# A minibinder interface on a DUF2190 family protein

The surface considered here belongs to a DUF2190 family protein from Chitinophagaceae. It spans several strands and their neighbouring loops, mixing small nonpolar side chains with charged ones, and is covered by a 92-residue minibinder. All structures and outcomes below are computed predictions, and none has been measured.

Target sequence: MLNQIQSGYSLQLAAPADGVVGGQMYGVGNFIGVVVADAAEGEQFTLVIKGAFDAVKKKAGEAWSQGDALYYSADDGLTKTAGADPVLPLAGYAYADAASADVVGSILLK

Starting binder: HLPLRRALAAIERRGFRITAPSEREKRNLFWFRVRVRAADGRRVDVEGVIRRLGPRAVRLIFVEAPKGLSLREVRAHRRRMERAARRAARAA

Co-folded model of the target and the binder:
């Protein structure tokens, strides 16, 4: 592929002010994914934007059914509520059910 | 699972609060939260999950970067907690 940059399953980004930790979710606009490894502010890190991941932050108080659309909030984690002002970006779909009280869940990234 | 119970107990003895999993979290995921002191003296909450990788092995997965800790502090706390949990799970 003469004009292909990469496979499109990951991005290289600069870490924000508080850094990132491996396994956390992270978003830049509509690019939502899981961080591969820890990075300090300004260091490059890999964001995986395809695949299924467990142990990602879930907004407590919402039960998930497998297949539910999940939206990303930096403050609350994944939520079923896209909201308004602003509308949260779609991150993917619930990979499995999750109980209302659960604080982590599983996602299949869009 | 006896080694997992020992690992969780070791973490709790260090002042960590662990929430028991729901029925779905019986995939060996346990939420933890602990307050630690940063190098500048501030108290910072660290939270994440404890994942069982095998009969005697656990891993701590942070769900977000703890505000107010440097990466070095985050790695040190994570390493210390994982060692303590692994040691307790392997003890006979």
């Amino acid at each position: 592929m003469l004009n292909q940059i990469q496979s499109g399953y990951s991005l290289q980004l600069a870490a924000p002010a508080d850094g990132v930790v491996g396994g956390q979710m992270y978003g830049v606009g509509n690019f939502i994914g899981v961080v591969v490894a820890d990075a300090a502010e300004g260091e490059q890190f890999t964001l995986v934007i395809k695949g299924a991941f467990d142990a990602v932050k879930k907004k407590a108080g919402e039960a998930w059914s497998q297949g539910d659309a999940l939206y990303y909030s930096a403050d609350d984690g994944l939520t079923k509520t896209a909201g308004a002002d602003p509308v949260l970006p779609l991150a993917g779909y619930a990979y499995a059910d999750a109980a209302s009280a659960d604080v982590v869940g599983s996602i299949l990234l869009k | 699972h006896l080694p997992l119970r020992r690992a969780l107990a070791a973490i709790e003895r260090r002042g960590f609060r662990i929430t028991a999993p729901s029925e779905r979290e019986k995939r060996n995921l346990f939420w933890f939260r602990v307050r630690v002191r940063a190098a500048d003296g501030r108290r910072v909450d660290v939270e994440g999950v404890i994942r069982r990788l095998g009969p005697r092995a656990v891993r701590l997965i942070f769900v977000e970067a703890p505000k107010g800790l440097s990466l070095r502090e985050v790695r040190a706390h994570r390493r210390r907690m994982e060692r303590a949990a692994r040691r307790a799970a392997r003890a006979a």

Each mutant is built from and compared with the template, meaning the best design so far. Edits always refer to the binder.

## Helix 2 and the preceding loop

The first edit, L71K, replaces a helix 2 leucine that rests against target D38, A39 and A40. Its predicted consequence for complex formation is a loss. The mutant cannot be placed reliably on the target, so its contacts are unknown. Although D38 is acidic, the two alanines probably suit a nonpolar partner better than a charged one.

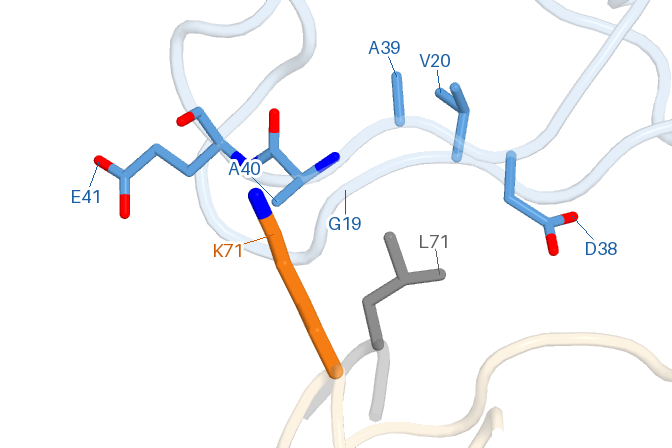
L71K laid onto the template's pose near target D38, A39 and A40, with the old side chain gray, the new one orange and target residues blue. In every panel, a dashed line is a polar contact in that particular model; the text follows the consensus of the predictions, so the two can differ.

K67R alters a loop lysine that forms a salt bridge with target D18. With it in place, the binder is expected to bind about as well as before. The arginine only grazes target D75, and binder L29 leaves target A55. The particular pairing with D18 seems dispensable when the positive charge is kept. The template retains lysine.

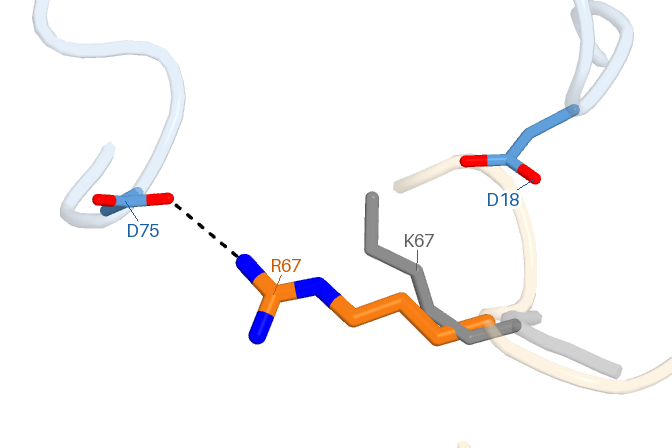
K67R with target D18 and D75.

## Helix 1, the central loop and strand 2

R14A shortens a helix 1 arginine that has no steady contact with the target. Under this edit, predicted binding is far better, and the mutant becomes the template. The alanine makes no steady contact either, and binder F62 loses its packing against target V21. Contacts do not explain the gain, though an effect on the binder's own fold is conceivable.

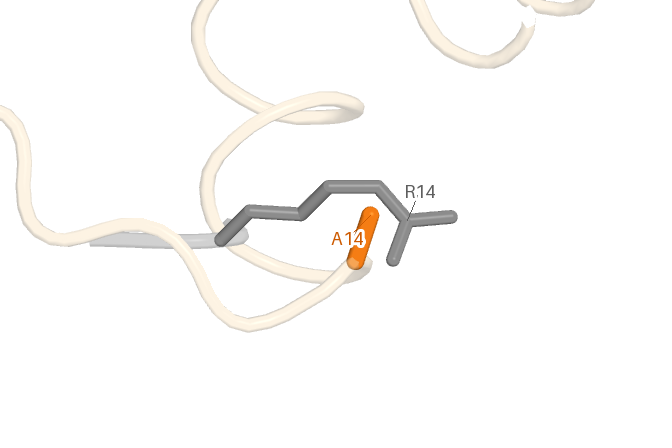
R14A, with the old binder laid onto the new pose and no target residue close enough to draw.

V63N/A65I changes the loop after strand 4. V63 brushes target Q24, M25, A55 and V104, while A65 lies against V20 and forms a backbone hydrogen bond to Q24. As far as predicted binding goes, the pair is beneficial, and both edits enter the template. N63 hydrogen-bonds to the backbone of target A55 and leans on K57, and I65 covers G19, V20 and V21. Elsewhere, binder E47, I61 and R75 gain packing against target V103, A55 and D38 respectively, while L71 leaves A39. The amide suits an exposed backbone and the isoleucine a nonpolar patch, but this mutant cannot separate their contributions.

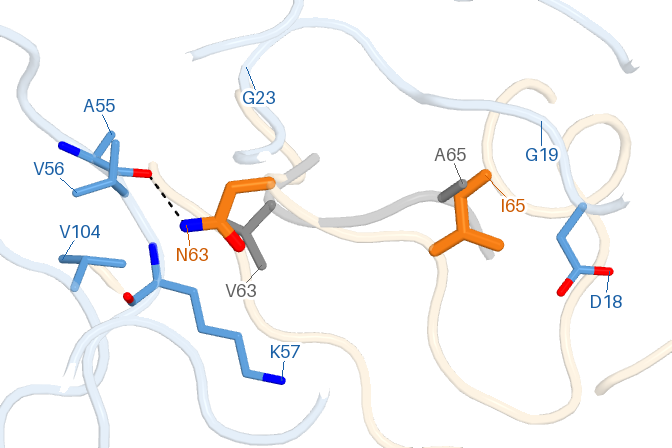
V63N/A65I with target G19, A55, K57 and their neighbours.

L29Y enlarges a strand 2 residue that now lies against target D54. The modelled consequence for complex formation is no appreciable difference, and leucine stays. The tyrosine keeps D54 and reaches V104, but binder I61 loses target A55. The ring is evidently accommodated, perhaps trading one contact for another.

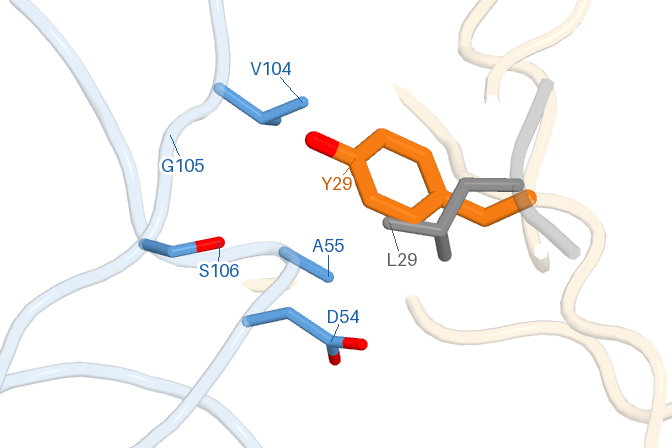
L29Y with target D54, A55 and V104.

## Helix 2 against the D38 loop

L71W puts a bulky ring in place of the leucine touching target D38 and A40. With it, the binder is expected to bind far worse. The tryptophan adds target G19 and A39, and binder V74 meets V21, but I61, I65 and R75 lose their packing against target A55, G19 and D38 respectively. The ring probably displaces its neighbours. Taken with L71K, this suggests a site suited to a nonpolar side chain of moderate size.

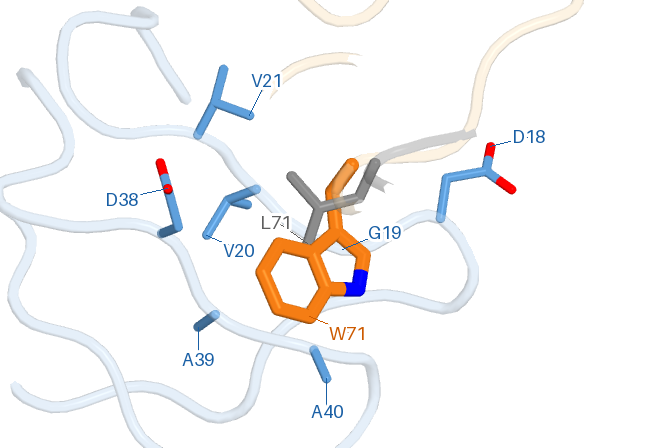
L71W with target G19, D38, A39 and A40.

R75E reverses the charge of a helix 2 arginine that lies along target D38 and forms a salt bridge with it. Under this edit, predicted binding is far worse, and no dependable pose emerges. The likely cause is that a carboxylate facing D38 turns attraction into repulsion.

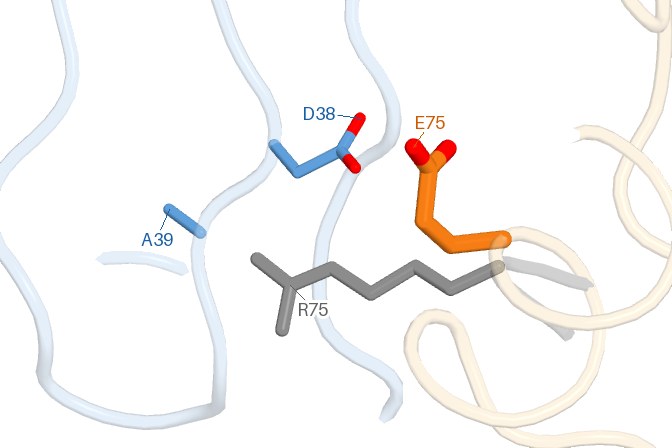
R75E laid onto the template's pose near target D38 and A39.

## Flanking charges and the central loop

R33E reverses a charge on strand 2, where the arginine only skims target V103. For predicted binding, the edit is detrimental. The glutamate skims V103 too, while binder I61 loses target A55. Direct contacts explain little, but added negative charge may be unwelcome near a surface that includes target D102.

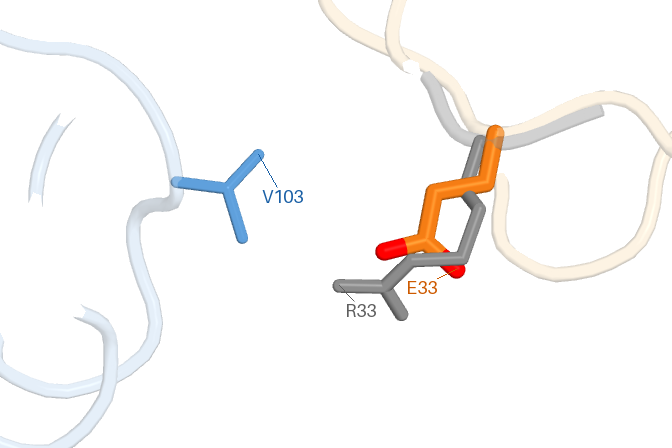
R33E with target V103.

R24Q/R78Q neutralizes two arginines. R24, in a loop, lightly touches target A99 and D102, and R78, on helix 2, forms a salt bridge with D38. The predicted consequence for complex formation is a large loss, with no reliable placement of the binder. The missing bridge is a plausible cause, although either edit could contribute.

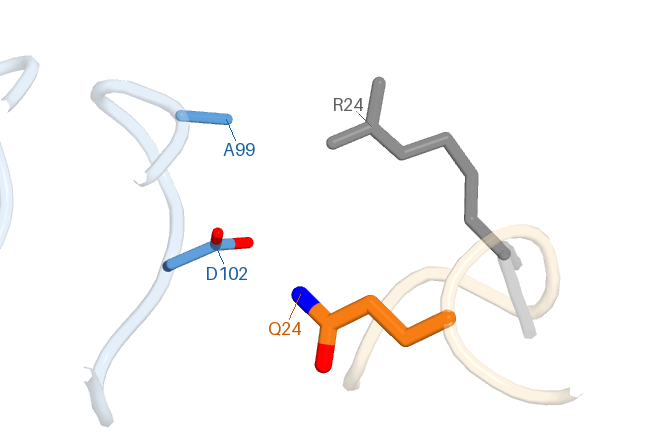
R24Q laid onto the template's pose near target A99 and D102.

I65R/K67A moves a positive charge along the central loop. I65 covers target G19, V20 and V21, while K67 in this template only grazes D75. With both edits in place, the binder is expected to bind about the same, and neither is kept. R65 hydrogen-bonds to the backbone of target D18, and A67 has no steady partner. Binder L71 regains target A39, but E47, V49 and I61 lose their packing. The similar result may conceal opposing effects.

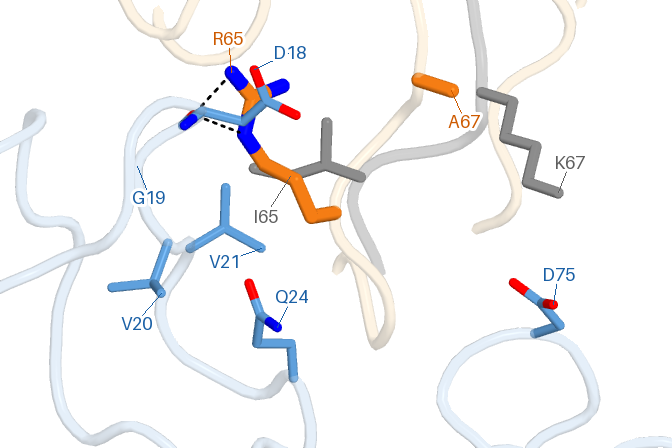
I65R/K67A with target D18, G19, V20, V21 and D75.

R51N replaces the strand 3 arginine that forms a salt bridge with target D54. Under this edit, modelled binding is worse. The asparagine finds no steady partner, and binder I61 loses target A55. A short, neutral amide presumably lacks both the reach and the charge to engage D54.

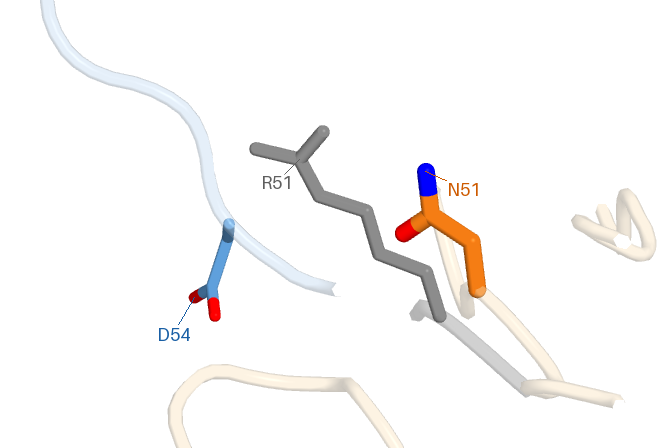
R51N with target D54.

R78N changes the helix 2 arginine paired with target D38, this time alone. As far as predicted binding goes, it is strongly detrimental, and the complex has no trustworthy pose. This supports an important role for the salt bridge and suggests that losing R78 could account for the R24Q/R78Q result, without showing that R24Q is harmless.

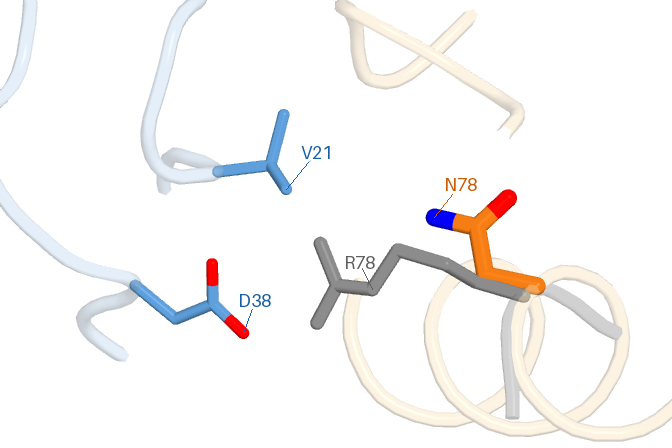
R78N with target V21 and D38.

## Helix 1 and the interface margins

A9R introduces arginine on helix 1, at an alanine with no steady target contact. The predicted consequence for complex formation is a gain, and A9R joins the template. The arginine also lacks a steady partner, so contacts offer no explanation. Long-range attraction to the acidic surface is possible, but the gain from R14A argues against any simple rule of adding positive charge.

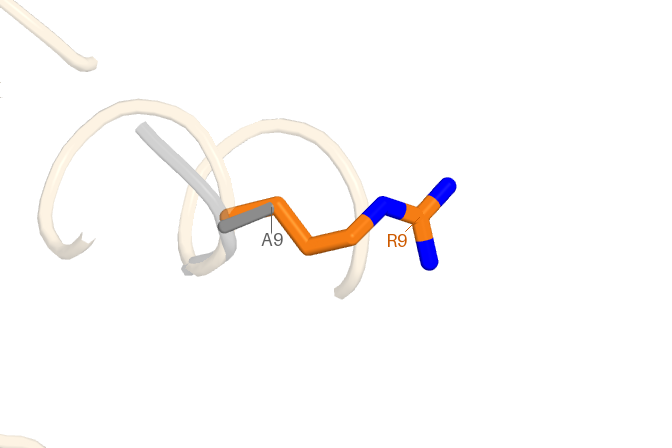
A9R, with no target residue close enough to draw.

K67I makes a nonpolar residue of the loop lysine that grazes target D75. With it in place, the binder is expected to bind far worse, and its position on the target becomes uncertain. Since arginine was tolerated here, charge may matter more than the faint contact implies. A β-branched side chain could also constrain the loop.

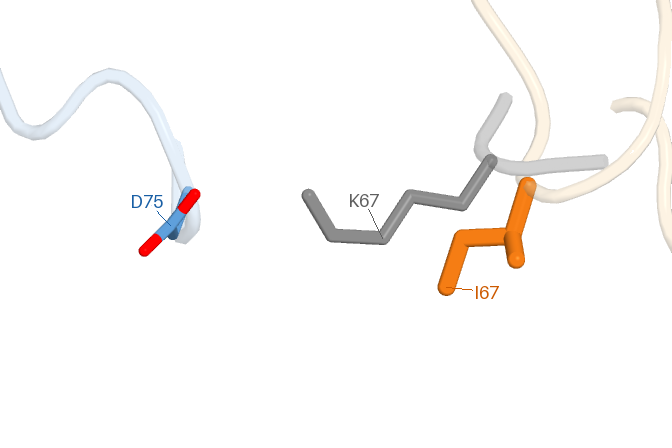
K67I laid onto the template's pose near target D75.

E47P replaces a strand 3 glutamate that rests on target V103. Under this edit, predicted binding is essentially unaffected, and the template keeps glutamate. The proline only brushes V103, which suggests that neither close packing nor negative charge is essential here.

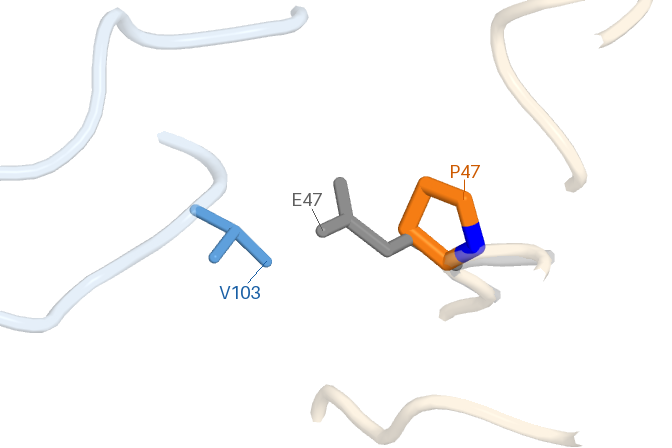
E47P with target V103.

## The central loop and its neighbours

K67A, now made alone, trims the lysine near target D75. For predicted binding, it is strongly detrimental. The alanine has no steady contact, and a new salt bridge between binder K26 and target D102 does not make up the difference. R65 may have supplied a substitute charge in I65R/K67A, although that mutant also lacked A9R. A need for positive charge in this loop would fit every variant at position 67.

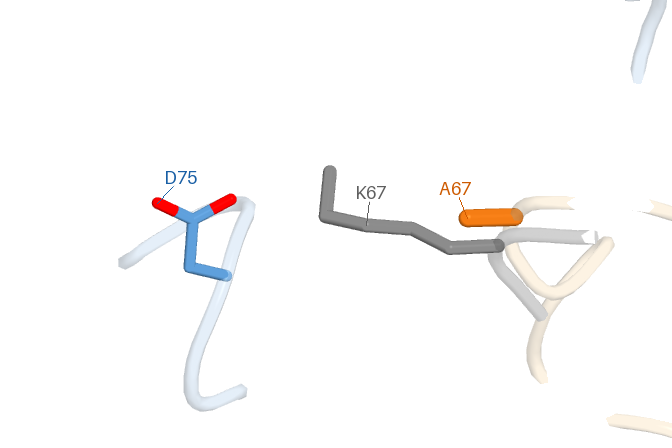
K67A with target D75.

N63A removes the amide that hydrogen-bonds to the backbone of target A55 and leans on K57. The modelled consequence for complex formation is a large loss. The alanine merely brushes target Q24 and K57. Binder E47 loses V103, while K26 pairs with D102 and L71 regains A39. This edit isolates the value of N63, whose hydrogen bond probably anchors the loop in a way that neither alanine nor the original valine can.

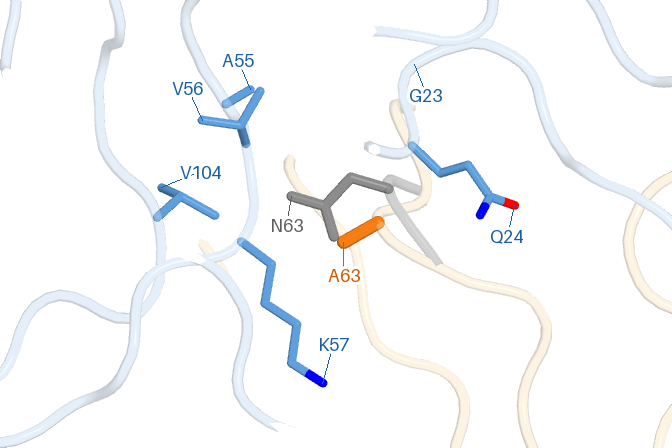
N63A with target Q24, A55 and K57.

E47W/I65Q replaces the glutamate on target V103 and the isoleucine over G19, V20 and V21. With both edits in place, the binder is expected to bind worse. W47 still rests on V103. Q65 keeps V21 and hydrogen-bonds to the backbone of D18, but gives up G19 and V20. Binder K26 and L71 again pick up target D102 and A39. Reduced nonpolar coverage may be responsible, but the tryptophan cannot be excluded.

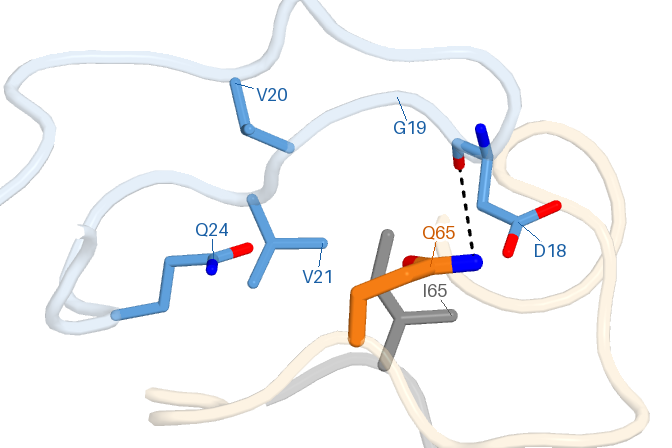
I65Q with target D18, G19, V20 and V21.

F62Y/E64N alters both neighbours of N63. F62 lightly touches target V21 and G22, while E64 lies against K57 and forms a salt bridge with it. Under this pair, predicted binding is far worse. Y62 only skims target V21 through Q24, and N64 only brushes V21, Q24 and K57. Binder I61 gains target G23, and E47 loses V103. The missing salt bridge is a likely cause, though the added hydroxyl may share responsibility.

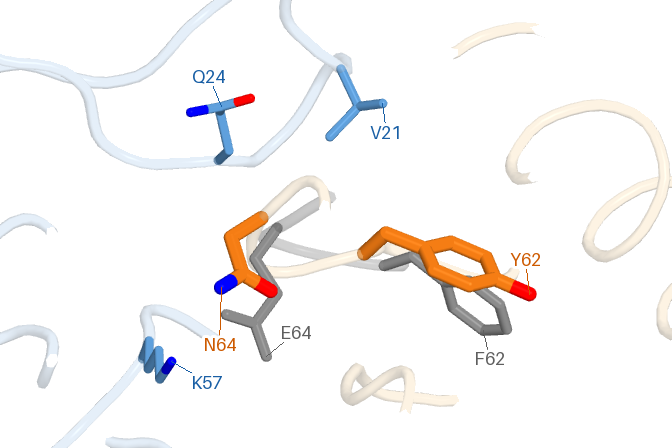
F62Y/E64N with target V21, Q24 and K57.

## The resulting interface

The best design carries A9R/R14A/V63N/A65I. It is predicted to bind far better than the starting binder, and its interface is modelled with confidence.

Final binder: HLPLRRALRAIERAGFRITAPSEREKRNLFWFRVRVRAADGRRVDVEGVIRRLGPRAVRLIFNEIPKGLSLREVRAHRRRMERAARRAARAA

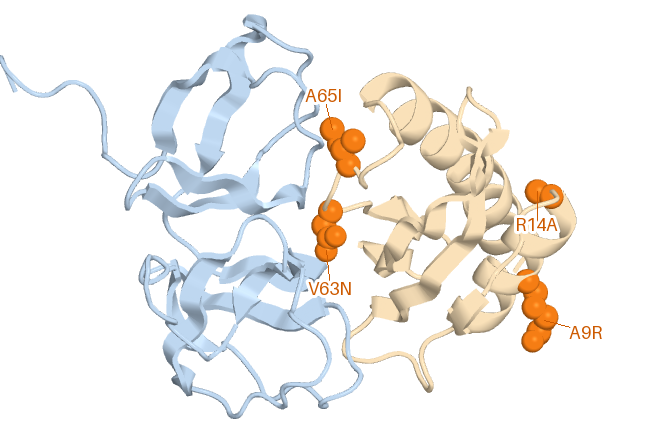
The whole final complex, with the target pale blue, the binder pale orange and side chains that differ from the start as orange spheres.

The predictions favor long, positively charged side chains opposite the target's aspartates: binder R75 and R78 at D38, and R51 at D54, which R27 also engages. In the central loop they favor asparagine at 63 for the backbone of target A55, and a positive charge at or near 67. Glutamate at 64, facing target K57, is also supported, though only by a paired edit.

Nonpolar coverage appears best supplied by moderately sized residues: L71 against target V21, D38 and A40 and, less certainly, I65 over G19 to V21. Binder W31 and V49 cover the region around target V103 and V104 but remain untested, while positions 29 and 47 tolerate some change. On helix 1, the predictions favor R9 and A14 for reasons the contacts do not reveal.

They disfavor acidic residues at binder positions 33 and 75, neutral amides at 51 and 78, lysine or tryptophan at 71, alanine at 63, and uncompensated loss of the charge at 67. Reaching more target residues does not by itself improve predicted binding, particularly when established contacts are lost along the way.